# A nanobody against a ribonuclease P protein

The target is the ribonuclease P protein component of a Marinimicrobia bacterium: MKASKSLYFRDLSFKYSKSSRPEMGLIVSKKYGNAVQRNLFKRRCRSIFKSIIVDRAIGCALVVRPKKRGVTYISIKESFNSIYDKLSN

The starting binder is a nanobody: QVQLVETGGGLVQAGGSLRLSCATSGFPLRLVNMGWYRQAPGKERELVASISTGGSTNYADSVKGRFTISRDNAKNTISLEMNSLKPDDTAVYYCNIDDDDYLNDFNWGQGTQVTVSS

The two are predicted to dock like this:
Amino acid sequence: MKASKSLYFRDLSFKYSKSSRPEMGLIVSKKYGNAVQRNLFKRRCRSIFKSIIVDRAIGCALVVRPKKRGVTYISIKESFNSIYDKLSN
Amino acid sequence: QVQLVETGGGLVQAGGSLRLSCATSGFPLRLVNMGWYRQAPGKERELVASISTGGSTNYADSVKGRFTISRDNAKNTISLEMNSLKPDDTAVYYCNIDDDDYLNDFNWGQGTQVTVSS
Repeated sequence: MKASKSLYFRDLSFKYSKSSRPEMGLIVSKKYGNAVQRNLFKRRCRSIFKSIIVDRAIGCALVVRPKKRGVTYISIKESFNSIYDKLSN
Repeated sequence: QVQLVETGGGLVQAGGSLRLSCATSGFPLRLVNMGWYRQAPGKERELVASISTGGSTNYADSVKGRFTISRDNAKNTISLEMNSLKPDDTAVYYCNIDDDDYLNDFNWGQGTQVTVSS
């Protein structure tokens, strides 16, 4: 089994590995917020994952967790760009 | 959507065996550490066994030598083989992600009841 790798930002935690196809799990605690807030975070992650990873045909598997409440769209995008950079180099 | 479905519980005599299964979906199982937890009436939920992404296992002292946790990443399944069952093992058993983060409190599944009669 391939060892997974971890990348931590102040706002998000990633575990990742190479994969033949892109896939992602979103693990969002009830401590993050109410259902509306959790669903907004998940929707933004899915949209950013699609544009940065899926549309660029990067073969990886990700598990993503928010590390604090109120994670912004920009913070999510910056974090996924960092993952992309790691996977592309 | 992360989902965890526990099965395999039941009523069994002391000294008997059960095998619990946890079907996972909505996340790449191979990237997360997993655990089995249990909660007896009036008690706090406790970690019983854990298994890392690399296959390393750890057990509560009360179940060492009797329980075995395993993972099948291809089938998205975590299992708990329980042998030499005792009445004190009676509880609802749950699987969940075993996370180092203090925010490890996402939605639990329904669990599966294990009842060990004397």

The site is a stretch of β-sheet and its neighboring loops, with the target's hydrophobic I27, A61, L62 and V63 lying among charged residues such as K15, E23 and R65. Initially, the binder's CDR1 loop sets P28, L31 and V32 against the sheet, while its R30 pairs with target E23. In CDR3, I97 and F106 rest on target I27, and D99 pairs with target R65. Both chains are numbered sequentially, without an antibody numbering scheme.

Every structure and every shift in binding described here is computed, not measured. Each mutant is built on and compared with the working design, the best one so far.

## CDR1 and the target's sheet

With P28→I in CDR1 and N104→D in CDR3, the binder is predicted to hold the target less tightly. Isoleucine keeps proline's contacts with target E23 and V63 but trades A61 for M24, and binder L31 loses target K15. The new aspartate only grazes target S29 and K31. Proline's ring may help shape CDR1, though the paired changes leave the cause open.

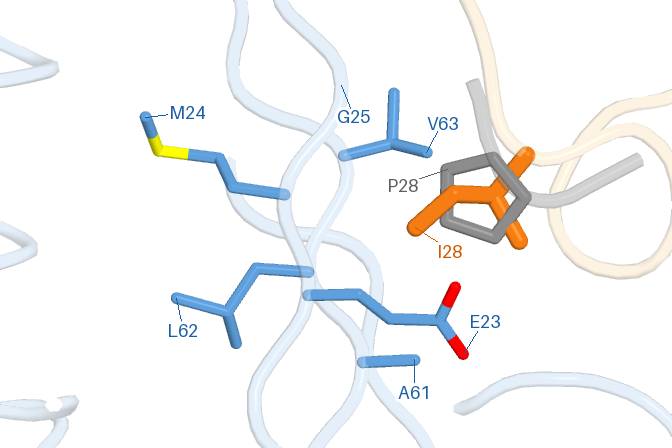
P28→I beside target E23, M24, A61 and V63, with the old side chain in gray, the new one in orange and target residues in blue. Throughout, dashed lines are the polar contacts of just the one model drawn; the discussion ignores those that don't recur across predictions.

When L31→M and N107→Q are modeled, the complex is destabilized. Methionine keeps leucine's neighbors, target S4, K15, Y16, A61, L62 and V63, and adds S17, while binder position 107 has no lasting contact in either form. The contacts do not explain the loss, although a flexible methionine may cost more to immobilize than a branched leucine.

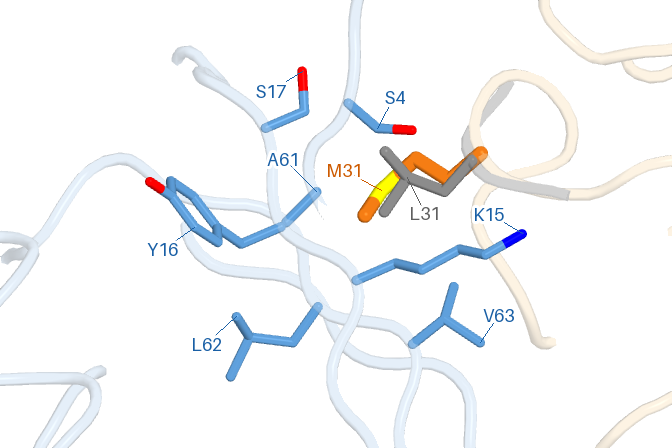
L31→M among target S4, K15, Y16, S17, A61, L62 and V63.

Introducing F27→S into CDR1 lowers the predicted affinity. Both side chains merely brush target G25. The binder's N-terminus gains contacts with target L26 and K42, but its R30 loses a hydrogen bond to target S17. Phenylalanine may therefore serve by supporting the loop, which a small polar residue would do poorly.

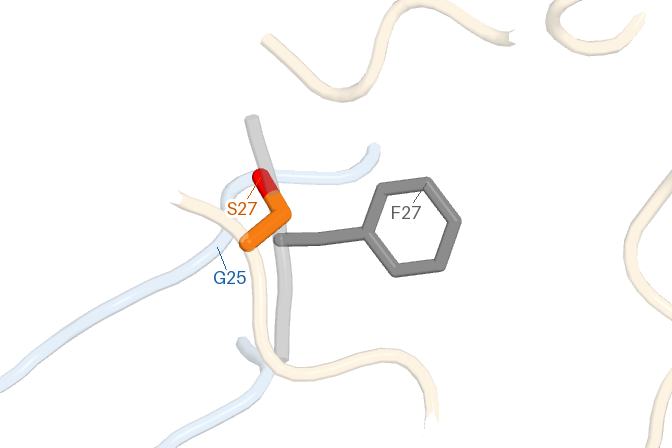
F27→S near target G25.

## CDR3 and the basic residues

Judged against the working design, still the starting sequence, Y102→G with N104→D confers improved binding in the model. Binder position 102 has no stable contact before or after, and D104 comes just within reach of target S29 and R65. An acid plausibly suits this basic surface, and glycine may let CDR3 bend more freely. N104→D also appeared in a weaker mutant, so it cannot take the credit alone. Both changes are carried forward.

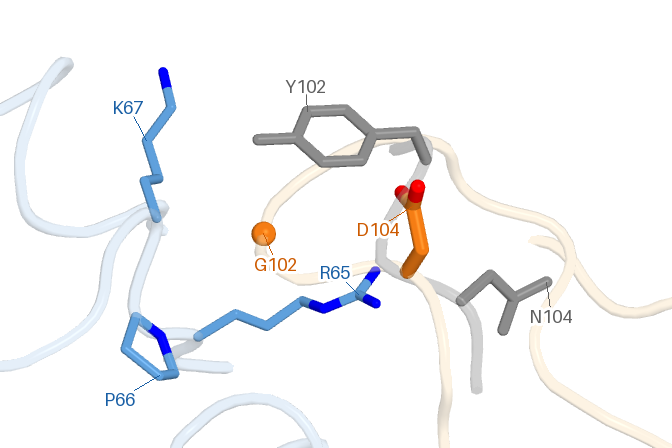
N104→D and Y102→G, shown with target R65, P66 and K67.

If F27→L and D99→S are engineered into this binder, the target is expected to find it about as good a partner. Leucine, like phenylalanine, skims target G25. Serine gives up the aspartate's salt bridges to target K15 and R65, but the pose shifts and binder R30 hydrogen-bonds to target S17 and the K18 backbone, perhaps in compensation. Neither change is kept.

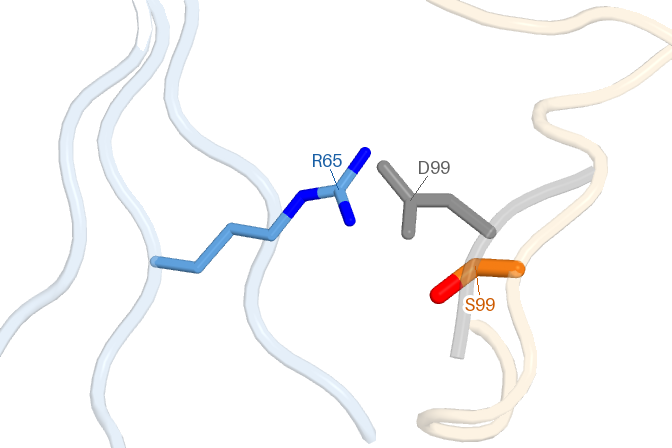
D99→S beside target R65, with the old binder laid onto the new pose.

## Where the two loops meet the sheet

With G26→D and L31→F in CDR1, the binder appears in the model to bind far less tightly. Position 26 stays at the fringe, near target G25 and L26. Phenylalanine retains most of leucine's partners and adds target S4 and S17, but loses Y16. Nearby, binder P28 parts from target E23 and binder V32 from target V63. The ring may crowd its neighbors off the sheet, or the loop may need glycine's flexibility.

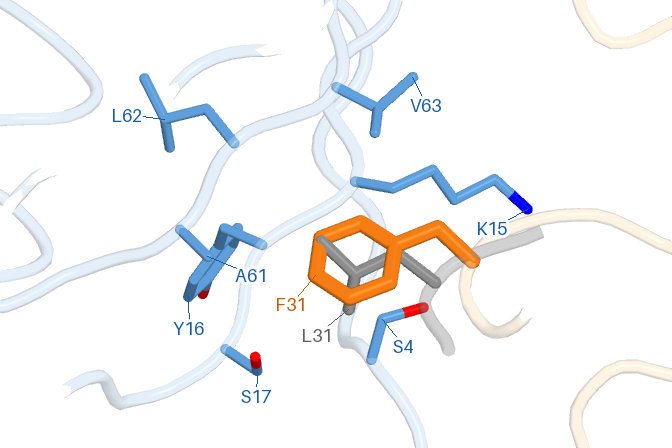
L31→F among target S4, K15, Y16, S17, A61, L62 and V63.

When D101→I is modeled in CDR3, the stability of the complex is essentially unaffected. A hydrogen bond to target S13 gives way to packing against target Y8, S13 and R65. The exchange seems even, and the working design keeps its aspartate.

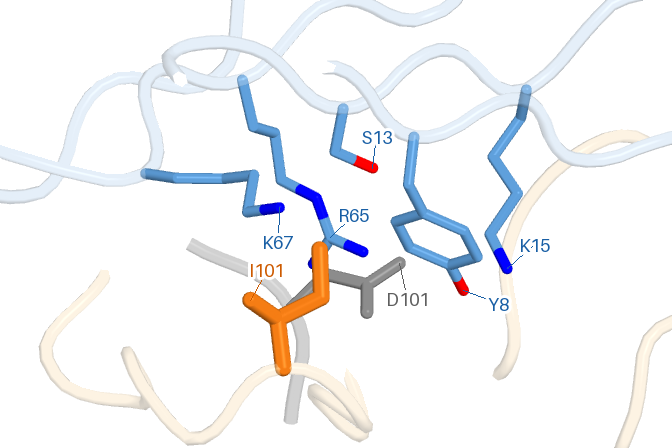
D101→I with target Y8, S13, K15, R65 and K67.

Introducing F106→H leaves the predicted affinity about where it was. Phenylalanine lies against target I27, whereas the more polar histidine only approaches target K42, and binder D99 loses its salt bridge to target K15. The contacts do not show why these losses are tolerated. The change is not adopted.

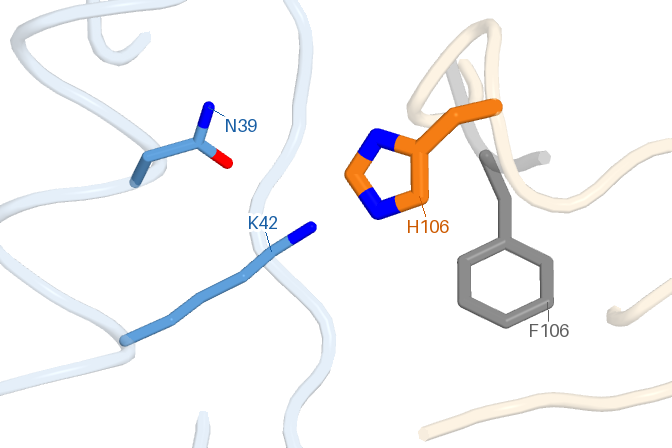
F106→H near target N39 and K42, with the old binder laid onto the new pose.

Against the working design, L31→W with D104→Y confers greatly diminished predicted binding. No reliable pose emerges, so the new contacts are unknown. Tryptophan may be too large for leucine's place beside target A61, L62 and V63, while tyrosine removes a negative charge near target R65.

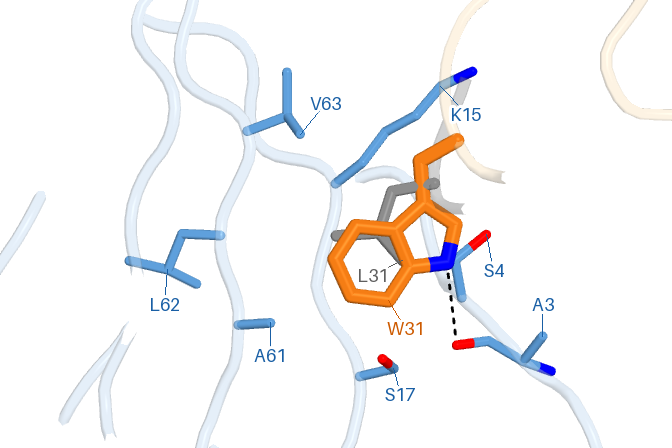
L31→W with target S4, K15, S17, A61, L62 and V63.

If P28→H and L31→K are built in, the target is predicted to find the binder a much looser partner. The model cannot place this mutant with confidence. Both original residues cover target A61 and V63, and polar replacements would be costly to bury there. The lysine would also bring a like charge toward target K15.

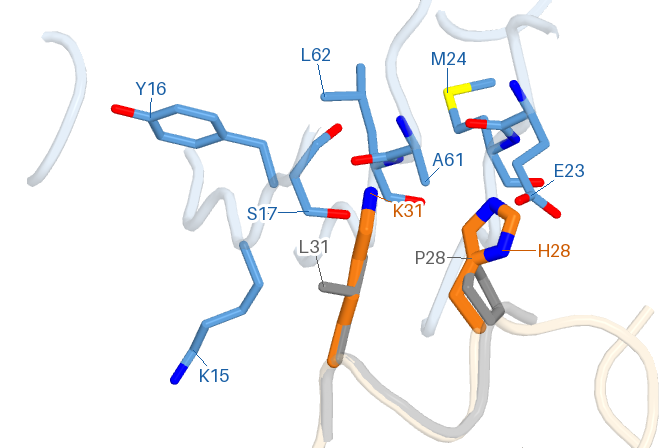
L31→K and P28→H, laid onto the earlier design's pose, with target K15, Y16, S17, E23, A61 and L62.

With V32→N and D105→E, the computed binding is much weaker, and the pose is again uncertain. Binder V32 had covered target V63, and D105 had made a backbone hydrogen bond to target S29. Glutamate keeps the charge and could in principle keep that bond, so a polar amide facing V63 is the likelier culprit, though it is not tested alone.

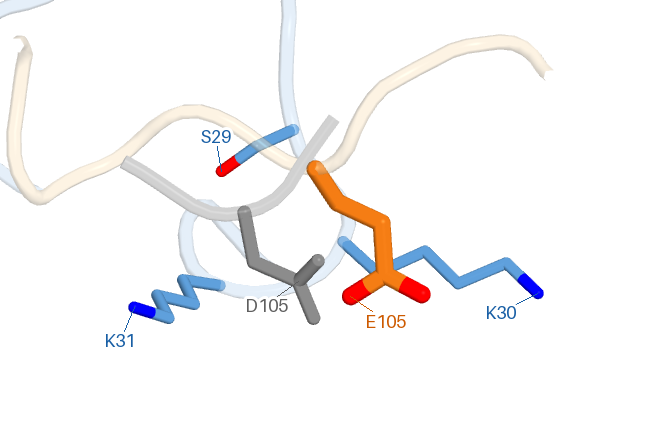
D105→E near target S29, K30 and K31.

When F27→N and I97→R are modeled, the complex is severely destabilized and has no dependable pose. Asparagine removes the CDR1 ring near target G25. Arginine replaces a hydrophobic partner of target I27 with a positive charge that could be repelled by target R65. Either change, or both, may be responsible.

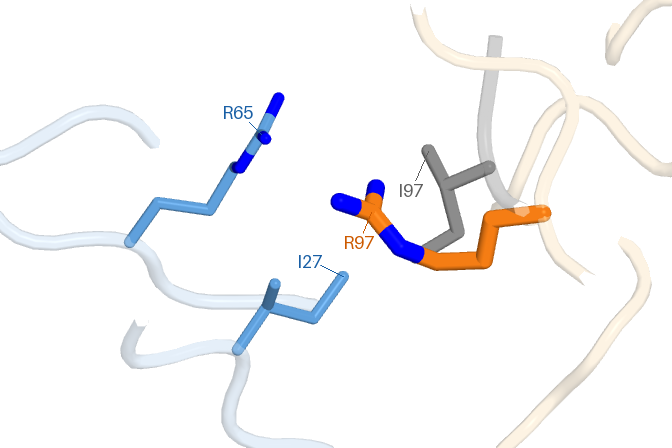
I97→R with target I27 and R65.

## The edge of the site and the loop supports

Introducing L103→A and D105→V into CDR3 raises the predicted affinity. Alanine gives up leucine's packing on target Y32 and K68, while valine trades the backbone hydrogen bond to target S29 for packing on I27 and S29. The pose shifts, and binder R30 gains hydrogen bonds to target S17 and the K18 backbone. Extra hydrophobic cover for I27 is a plausible benefit, but the two changes cannot be separated. Both join the working design.

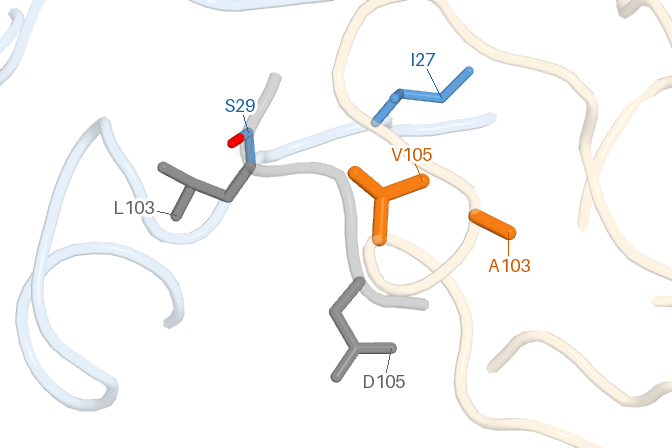
D105→V and L103→A, shown with target I27 and S29 and the old binder laid onto the new pose.

Judged against this new working design, G54→D confers no appreciable change in modeled binding. This CDR2 position has no persistent target contact as either residue, so the added charge presumably faces solvent. Glycine stays.

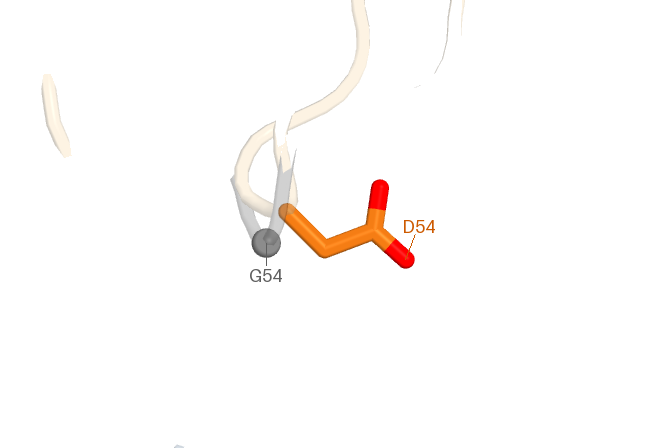
G54→D, with no target residue close enough to be drawn.

If M34→A is engineered into the base of CDR1, the target is expected to find the binder a tighter partner. Neither residue engages the target. This position usually points into a nanobody's core, so shrinking it may let the loops settle differently. The pose does shift: binder V2, L31 and D99 gain packing on target I27, K15 and R65, respectively, while binder P28 leaves target M24 and A61. The change is carried forward.

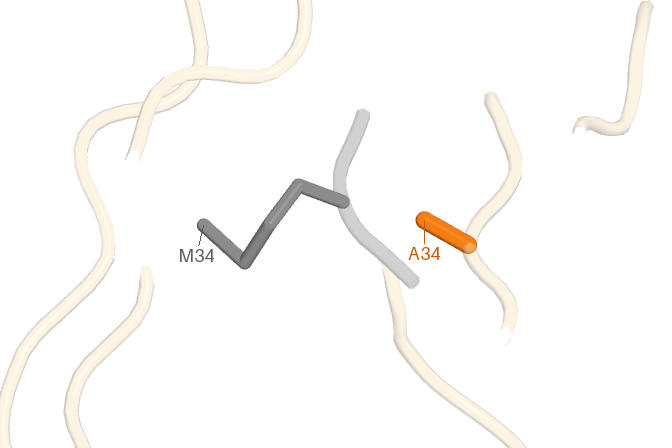
M34→A, with no target residue near enough to be shown.

With F27→V and F106→H, the binder is predicted to bind far more weakly. In the working design, both phenylalanines now lie on target I27, and F106 also covers target V28 and S29. Valine rests on target G25 instead, histidine makes no sustained contact, and binder V2 also leaves I27. F106→H was tolerated earlier, so the loss may reflect the valine, the removal of both rings, or a greater reliance on F106 in this pose.

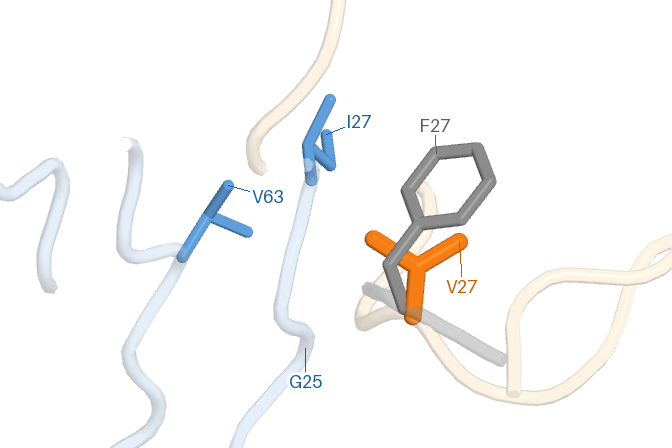
F27→V with target G25, I27 and V63.

When V32→A is modeled, the complex is strongly destabilized. Alanine no longer reaches target V63 and the pose shifts. Binder F27 moves onto V63, while binder V2 and I97 lose target I27. This single change suggests that valine's branched side chain both covers V63 and holds the surrounding interface in register.

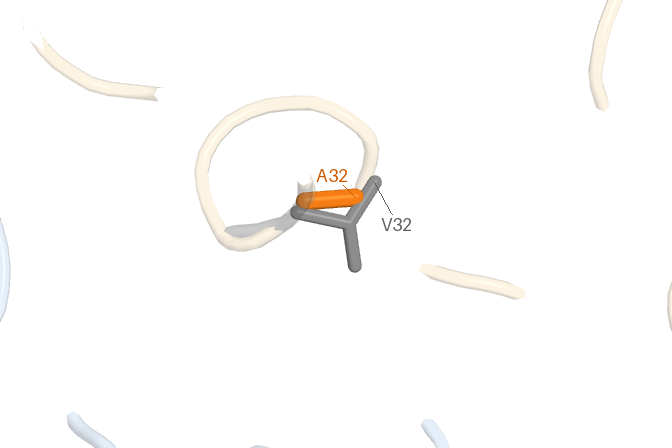
V32→A, with the old binder laid onto the new pose and no target residue close enough to be drawn.

## The whole interface

The best design carries M34→A, Y102→G, L103→A, N104→D and D105→V. It has a confidently modeled interface and is predicted to bind far better than the starting nanobody.

Its sequence is: QVQLVETGGGLVQAGGSLRLSCATSGFPLRLVNAGWYRQAPGKERELVASISTGGSTNYADSVKGRFTISRDNAKNTISLEMNSLKPDDTAVYYCNIDDDDGADVFNWGQGTQVTVSS

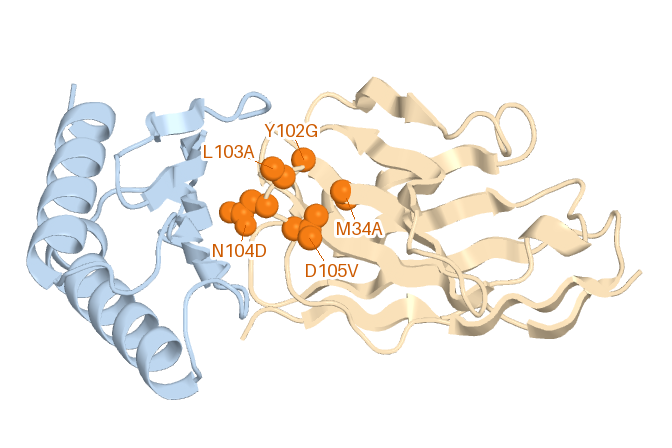
The final complex, with the target in pale blue, the binder in pale orange and the side chains that differ from the start as orange spheres.

The predictions favor a closely fitted hydrophobic center. Binder P28, L31 and V32 cover target V63, with L31 also reaching A61 and L62, while binder V2, F27, I97 and F106 gather on target I27. The clearest preference is for valine at 32. Leucine at 31 also seems well matched, since every mutant replacing it fares worse, although each carries a second change.

Around that center, the models favor complementary charge. Binder R30 pairs with target E23, and the CDR3 aspartates meet the basic rim: D99 with target K67, D100 with K15, and D104 with K31 and K67. Individual polar contacts at binder positions 99 and 101 appear exchangeable. Small residues at 34, 102 and 103 accompany the predicted gains, perhaps by letting the loops settle.

The predictions argue against aromatic bulk at binder position 31, small or polar residues at 27 and 32, and positive charge at 31 or 97, with the firmest evidence coming from the single changes at 27 and 32.